Researcher: What surface does the binder cover on this target, a carrier domain-containing protein from Actinomycetes?

Modeller: A largely hydrophobic helical face and a neighbouring loop. All structures here are computer models, and the effects on binding are predicted from their interfaces, not measured.

Researcher: The target sequence is METDFAVASVGTTEAAVLEIVREVLARPGLGLDDDVFDNGATSLSFVLVLARINRDLHVTVSAAALAGVATPRNIAVCAGLAPADSKGA

The starting binder, a 76-residue minibinder, is SNSGSLSRDDIIPVMKNLVKESGLSDENKEEFQEAIDKGRFRKIAEILENLRKSADPRTKIILDAIRDIIEYLLNQ

The predicted pose of the binder on its target:
Amino acid sequence: METDFAVASVGTTEAAVLEIVREVLARPGLGLDDDVFDNGATSLSFVLVLARINRDLHVTVSAAALAGVATPRNIAVCAGLAPADSKGA
Amino acid sequence: SNSGSLSRDDIIPVMKNLVKESGLSDENKEEFQEAIDKGRFRKIAEILENLRKSADPRTKIILDAIRDIIEYLLNQ
């Protein structure tokens, strides 16, 4: 297949983070705006999520991900994989 | 190839970044970073216990997460 390998776009990077969260927490139905701590995450599993994101997506997730609601969307923003919502998403 | 299983090398960068983003003094950050780089996880745990009580709430969350990571790594 001679397809373009430009897989890392803003929308798809949120999807990549979501998939990692689903896998680490074993929650395949978890949504992009679901708080991971309401869905079975512990401090350890949350860090394992961050480690997976850093390794697999070659980024560094900011500790600011711990300051607000820990959704896959916000985690992606803190990793620099998606633009921060400008309050009008 | 080794999908799903996280190693020490996968987790260490997360710990270092959490320390960098914490409210700890520059001296304590450097001590943490060196201990992490040298794999001195019992030293890291000592630093965590000494600093946690006086840390601000955000730094406490970070220190607790790192403590859980250290316990995970030591029990592997």
């Amino acid at each position: 297949m001679e397809t373009d390998f430009a897989v890392a776009s803003v929308g798809t990077t949120e999807a990549a983070v979501l998939e990692i969260v689903r896998e680490v927490l074993a929650r395949p139905g978890l949504g992009l705006d679901d708080d991971v701590f309401d869905n079975g995450a512990t401090s350890l599993s949350f860090v394992l999520v961050l480690a997976r994101i850093n390794r697999d997506l070659h980024v560094t997730v900011s500790a600011a991900a711990l300051a607000g609601v820990a959704t896959p969307r916000n985690i992606a923003v803190c990793a620099g994989l998606a633009p921060a919502d400008s309050k009008g998403a | 190839s080794n999908s799903g299983s996280l190693s020490r090398d996968d987790i260490i960068p997360v710990m270092k970044n959490l320390v960098k983003e914490s409210g700890l003094s520059d001296e304590n950050k450097e001590e943490f970073q060196e201990a992490i780089d040298k794999g001195r996880f019992r030293k890291i745990a000592e630093i965590l216990e000494n600093l946690r009580k006086s840390a601000d709430p955000r730094t406490k969350i970070i220190l607790d997460a790192i403590r859980d990571i250290i316990e995970y790594l030591l029990n592997q």

The first variant has I11->L, in the binder's first helix. How does it compare?

Modeller: The swap is predicted to be harmless, with no clear gain. I11 rests against target L48, whereas leucine reaches target A51, apparently trading one hydrophobic contact for another. The starting design remains the parent sequence, the best so far and the base for the next swap.

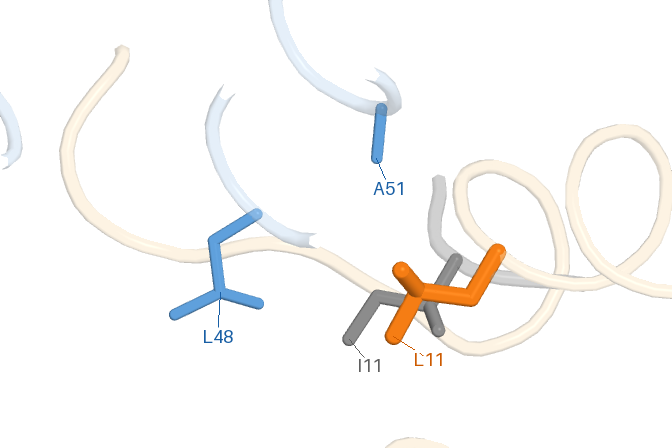
I11->L near target L48 and A51, with the old side chain gray, the new one orange and target residues blue. Each close-up shows one of several predicted models, with close polar atoms joined by dashes; the discussion ignores those that don't recur across predictions.

Researcher: What about L6->V, in the binder's opening loop?

Modeller: This variant is a better predicted binder and becomes the parent sequence. Both side chains lie against target L48, A51 and R52, so the contacts do not explain the gain. The shorter valine may simply fit there more comfortably.

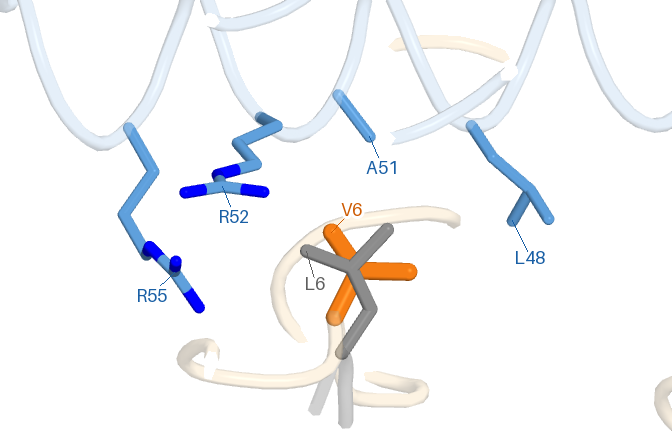
L6->V with target L48, A51, R52 and R55.

Researcher: And D64->P, in the binder's fourth helix?

Modeller: It is predicted to be harmful and is dropped. The aspartate has no stable contact with the target, and proline only grazes target S43. Proline lacks the backbone NH that a helix uses for hydrogen bonding, so it probably disturbs this helix for little return.

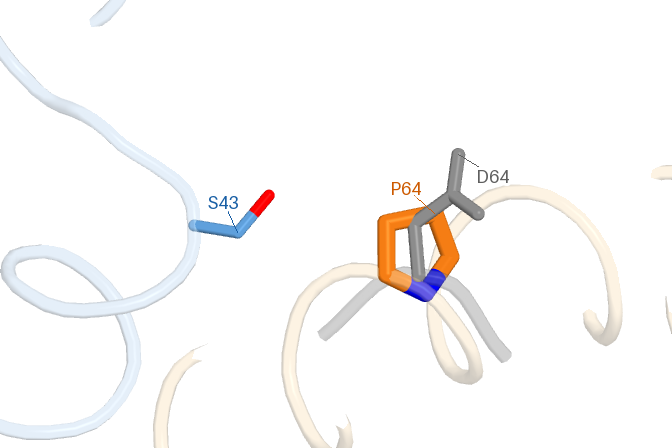
D64->P beside target S43.

Researcher: How does E21->L fare, in the first helix?

Modeller: It gives a poorer predicted binder, so E21 stays. The glutamate sits against target S62 and hydrogen-bonds to both that serine and the backbone of target A63. Leucine touches target A64 instead, and binder L18 loses target A63. A hydrocarbon side chain cannot replace those hydrogen bonds, which is the likely cost.

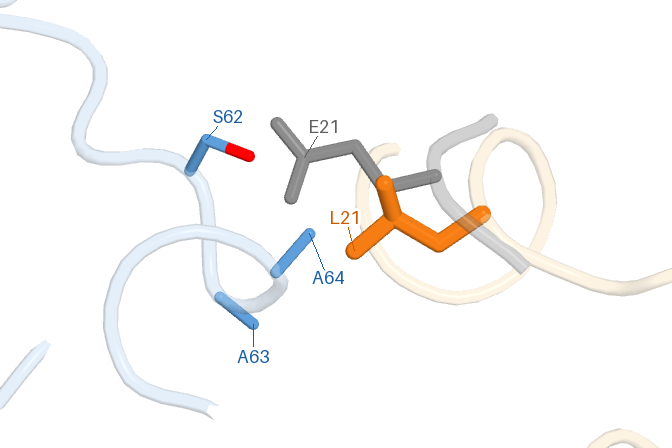
E21->L with target S62, A63 and A64.

Researcher: What happens with D10->Y and N17->I together, both in that helix?

Modeller: The pair is predicted to be very harmful and is discarded. In the parent sequence, D10 forms a salt bridge with target R55 and N17 lies against target T60. The variant cannot be placed reliably on the target, so its contacts are unknown. Losing the charge pair is a plausible cause, but neither swap can be blamed individually.

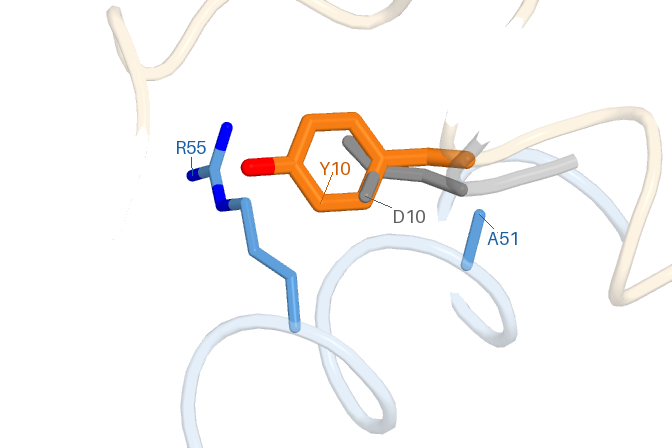
D10->Y, one of the two swaps, with target A51 and R55.

Researcher: What does I11->L do now that the binder has V6?

Modeller: Here it is predicted to be helpful, and it joins the parent sequence. The contact again moves from target L48 to A51. This time binder I62 also gains target A63, binder A65 gains target L66 and binder Y72 gains target L48, while binder V14 loses target V47 and L50. Since the same swap was neutral with L6, valine may allow the binder to settle differently around L11.

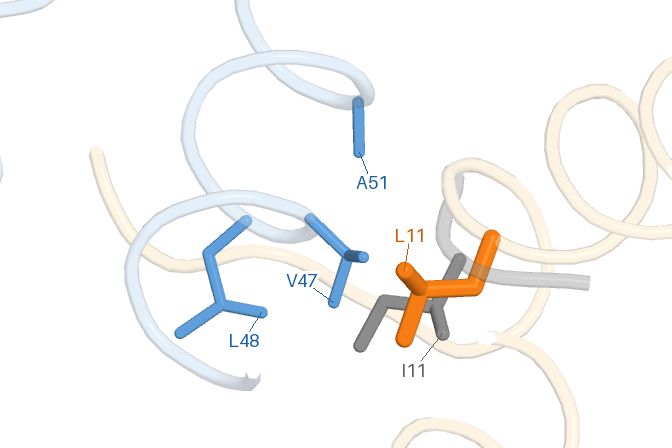
I11->L in the V6 background, with target V47, L48 and A51.

Researcher: And I61->F, in the fourth helix?

Modeller: The result is a poorer predicted binder, and I61 is retained. Isoleucine touches only target L66, while the ring also reaches target F37 and S43. Binder V14 regains target L50, but binder L18 and I62 lose target A63, and binder A65 loses target L66. In this parent sequence, making room for the ring seems to cost more than it brings.

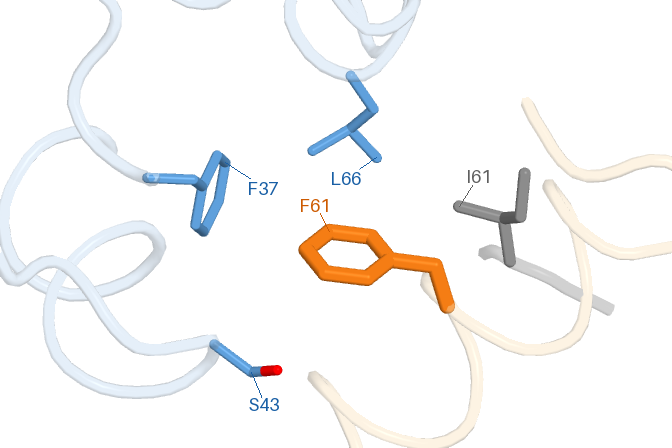
I61->F with target F37, S43 and L66.

Researcher: What about P13->Y, in the first helix?

Modeller: That is predicted to be strongly harmful, so proline stays. P13 makes no lasting target contact, whereas tyrosine lies against target N54 and T60 and hydrogen-bonds to T60. Meanwhile, binder A65 loses target L66 and binder Y72 loses target L48. The bulky ring may tip the fourth helix away, or proline may be needed to shape the first.

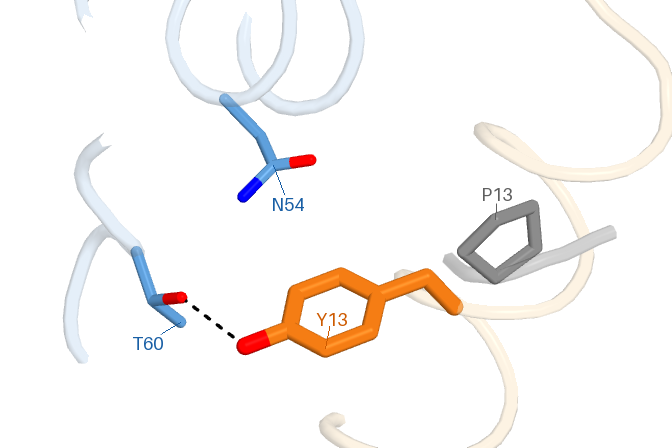
P13->Y with target N54 and T60.

Researcher: How does Y72->L compare, toward the end of the fourth helix?

Modeller: It makes a much poorer predicted binder and is set aside. Tyrosine spans target L44 and L48, but leucine reaches only L44. Binder L18 also loses target A63, and binder A65 loses target L66. A broad ring appears to cover these leucines better than a smaller hydrophobic group.

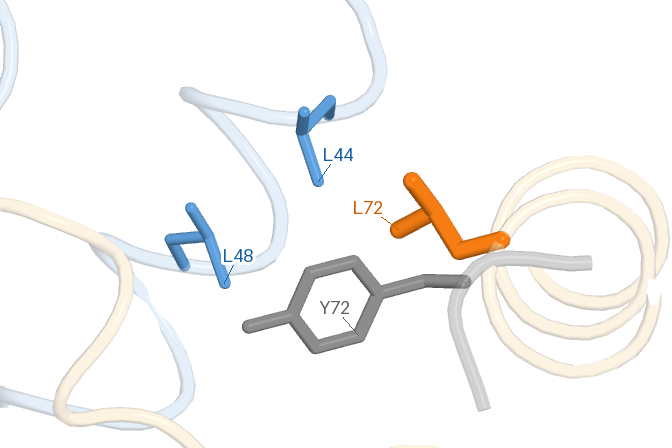
Y72->L with target L44 and L48.

Researcher: And L11->G?

Modeller: Glycine is predicted to be very harmful, so L11 remains. Leucine rests on target A51, while the glycine variant has no dependable bound position. Removing the side chain probably leaves a hydrophobic gap, and glycine's flexibility may also loosen the helix.

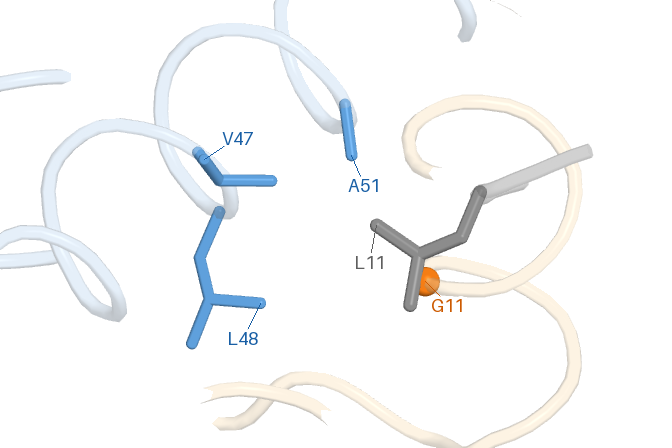
L11->G with target V47, L48 and A51.

Researcher: What does I61->V do?

Modeller: It is predicted to be harmless but no improvement, so the parent sequence is unchanged. Both residues touch target L66, suggesting that isoleucine's extra carbon adds little.

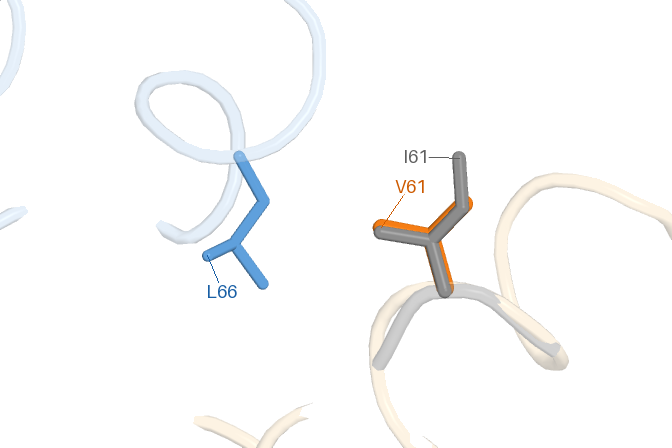
I61->V beside target L66.

Researcher: And D68->E, also in the fourth helix?

Modeller: This too is predicted to be neutral, and it is not kept. Aspartate just brushes target S43 and L44, while the longer glutamate lies against S43. The charge is the same, and the added reach seems to earn nothing.

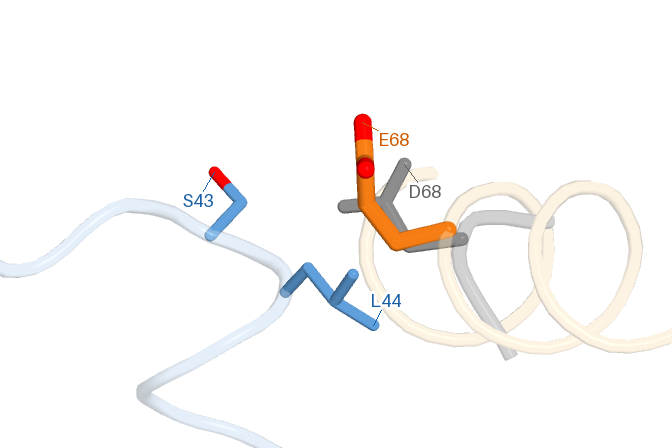
D68->E with target S43 and L44.

Researcher: What about N28->H, in the second helix, together with D68->A?

Modeller: The combination is a better predicted binder, and both swaps enter the parent sequence. Neither residue at binder position 28 has a consistent target contact. A68 sits against target S43 and L44, which aspartate only skimmed. A small, uncharged side chain that favors helices could allow a closer approach, but the gain cannot be assigned to either swap alone.

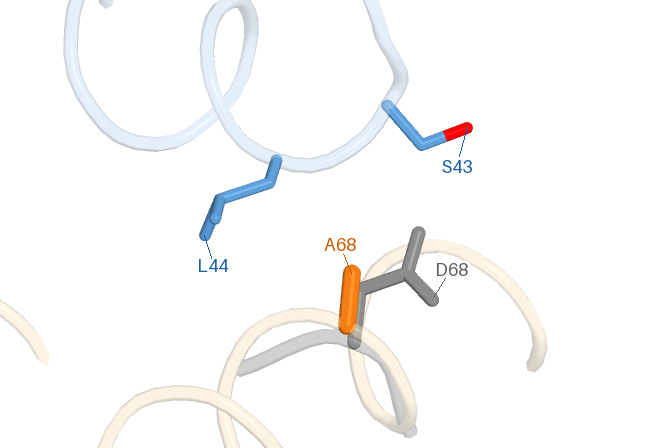
D68->A, one of the two swaps, with target S43 and L44.

Researcher: How does E21->D fare?

Modeller: Shortening this side chain is predicted to be harmful, and E21 is kept. Aspartate preserves the hydrogen bonds to target S62 and the A63 backbone, but no longer packs against S62, and binder L18 loses target A63. Taken with the leucine variant, this suggests that both glutamate's polar tip and its length matter.

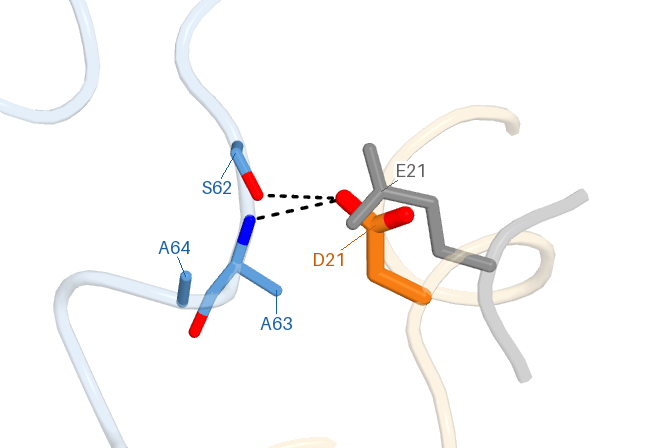
E21->D with target S62, A63 and A64.

Researcher: And A68->F?

Modeller: It yields a poorer predicted binder, so alanine stays. A68 touches target S43 and L44, but the ring touches only S43. The space is probably too tight for so large a group to lie against both.

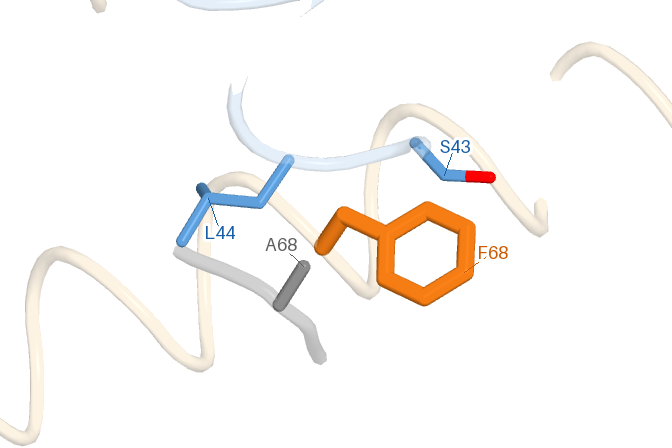
A68->F with target S43 and L44.

Researcher: What happens with V14->A, in the first helix?

Modeller: The variant is a far poorer predicted binder and is dropped. Alanine still meets target A51, as valine does, but other contacts shift. Binder I61 moves from target L66 to A67, binder I62 gains target A64, and binder L18 loses target A63. Valine's two methyl groups may fill space that keeps both helices seated.

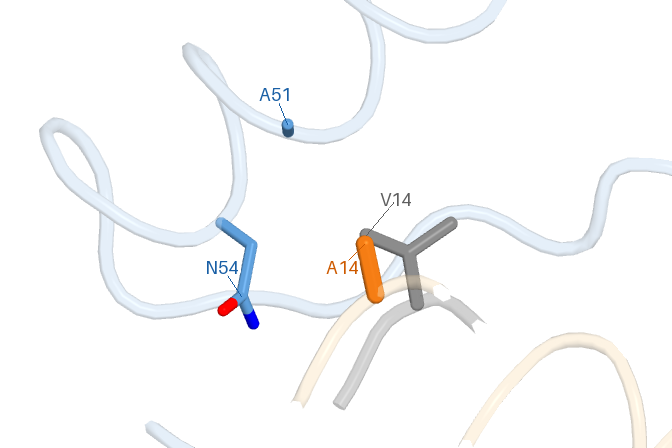
V14->A with target A51 and N54.

Researcher: What does I61->F do with H28 and A68 present?

Modeller: Now the swap is predicted to be helpful, and it is carried forward. Where isoleucine touches only target L66, the ring nestles among target F37, F46, L66 and A67. Binder R58 gains target A64, although binder L18 and E21 lose their packing against target A63. Earlier the ring met target S43 and missed F46 and A67. The intervening swaps, perhaps the nearby A68, seem to let it reach a more hydrophobic setting.

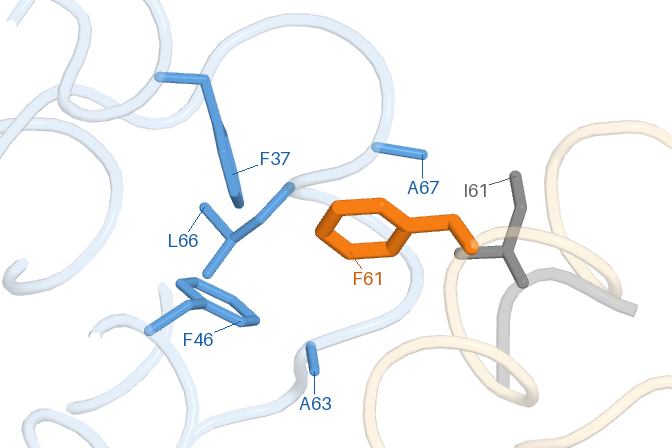
I61->F in the H28 and A68 background, with target F37, F46, A63, L66 and A67.

Researcher: What about V6->I in the loop, together with I62->W in the fourth helix?

Modeller: Together they are predicted to be highly harmful, and neither is kept. Binder position 6 still touches target L48, A51 and R52, and binder position 62 still touches target A63 and A64. Binder R58, however, loses target A64. Both side chains grow without finding new partners, which suggests crowding, though either or both could be responsible.

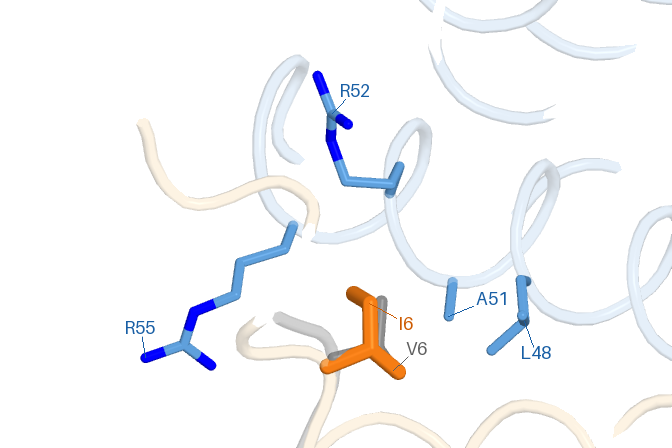
V6->I, one of the two swaps, with target L48, A51, R52 and R55.

Researcher: And A65->I, in the fourth helix?

Modeller: It produces a much poorer predicted binder, so A65 remains. Alanine lightly touches target S43 and V47, whereas isoleucine presses on target F46 and V47. Binder E21 gains target A64, but binder I62 loses target A63. The branched side chain may prop the helix away from the surface.

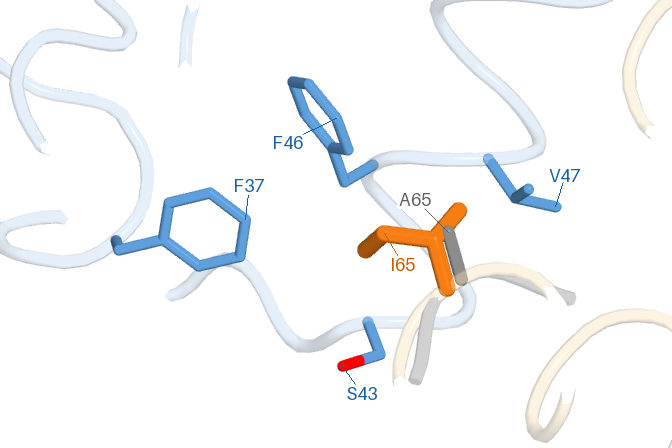
A65->I with target F37, S43, F46 and V47.

Researcher: Which design comes out best overall?

Modeller: The one carrying L6->V, I11->L, N28->H, I61->F and D68->A. It is a far better predicted binder than the start, and its interface is modelled with confidence.

Its sequence is SNSGSVSRDDLIPVMKNLVKESGLSDEHKEEFQEAIDKGRFRKIAEILENLRKSADPRTKFILDAIRAIIEYLLNQ

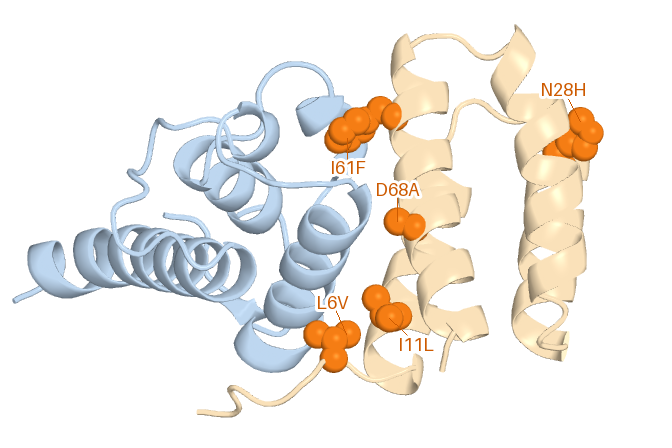
The whole final complex, with the target pale blue, the binder pale orange and the side chains that differ from the start as orange spheres.

Researcher: What does this target want from a binder?

Modeller: The predictions favor hydrophobic side chains sized to each site. On the binder, that means V6 against target L48, A51 and R52, V14 against target L50 and A51, and leucine at position 11 alongside V6. In the fourth helix, I62 covers target A63 and A64, I69 covers target V47, and Y72 covers target L44. F61 suits the patch formed by target F37, F46, L66 and A67, but is favored only with H28 and A68 in place.

Polar contacts flank this core. Binder D10 forms a salt bridge with target R55, binder E21 hydrogen-bonds to target S62 and the A63 backbone, and binder R58 bonds to the target A64 backbone.

The predictions argue against extra bulk at binder positions 13, 65 and 68, proline at 64, smaller side chains at 11, 14 and 72, and a shorter or nonpolar residue at 21. They favor a close fit across both contacting helices, and a new contact can come with a poorer design when that fit shifts.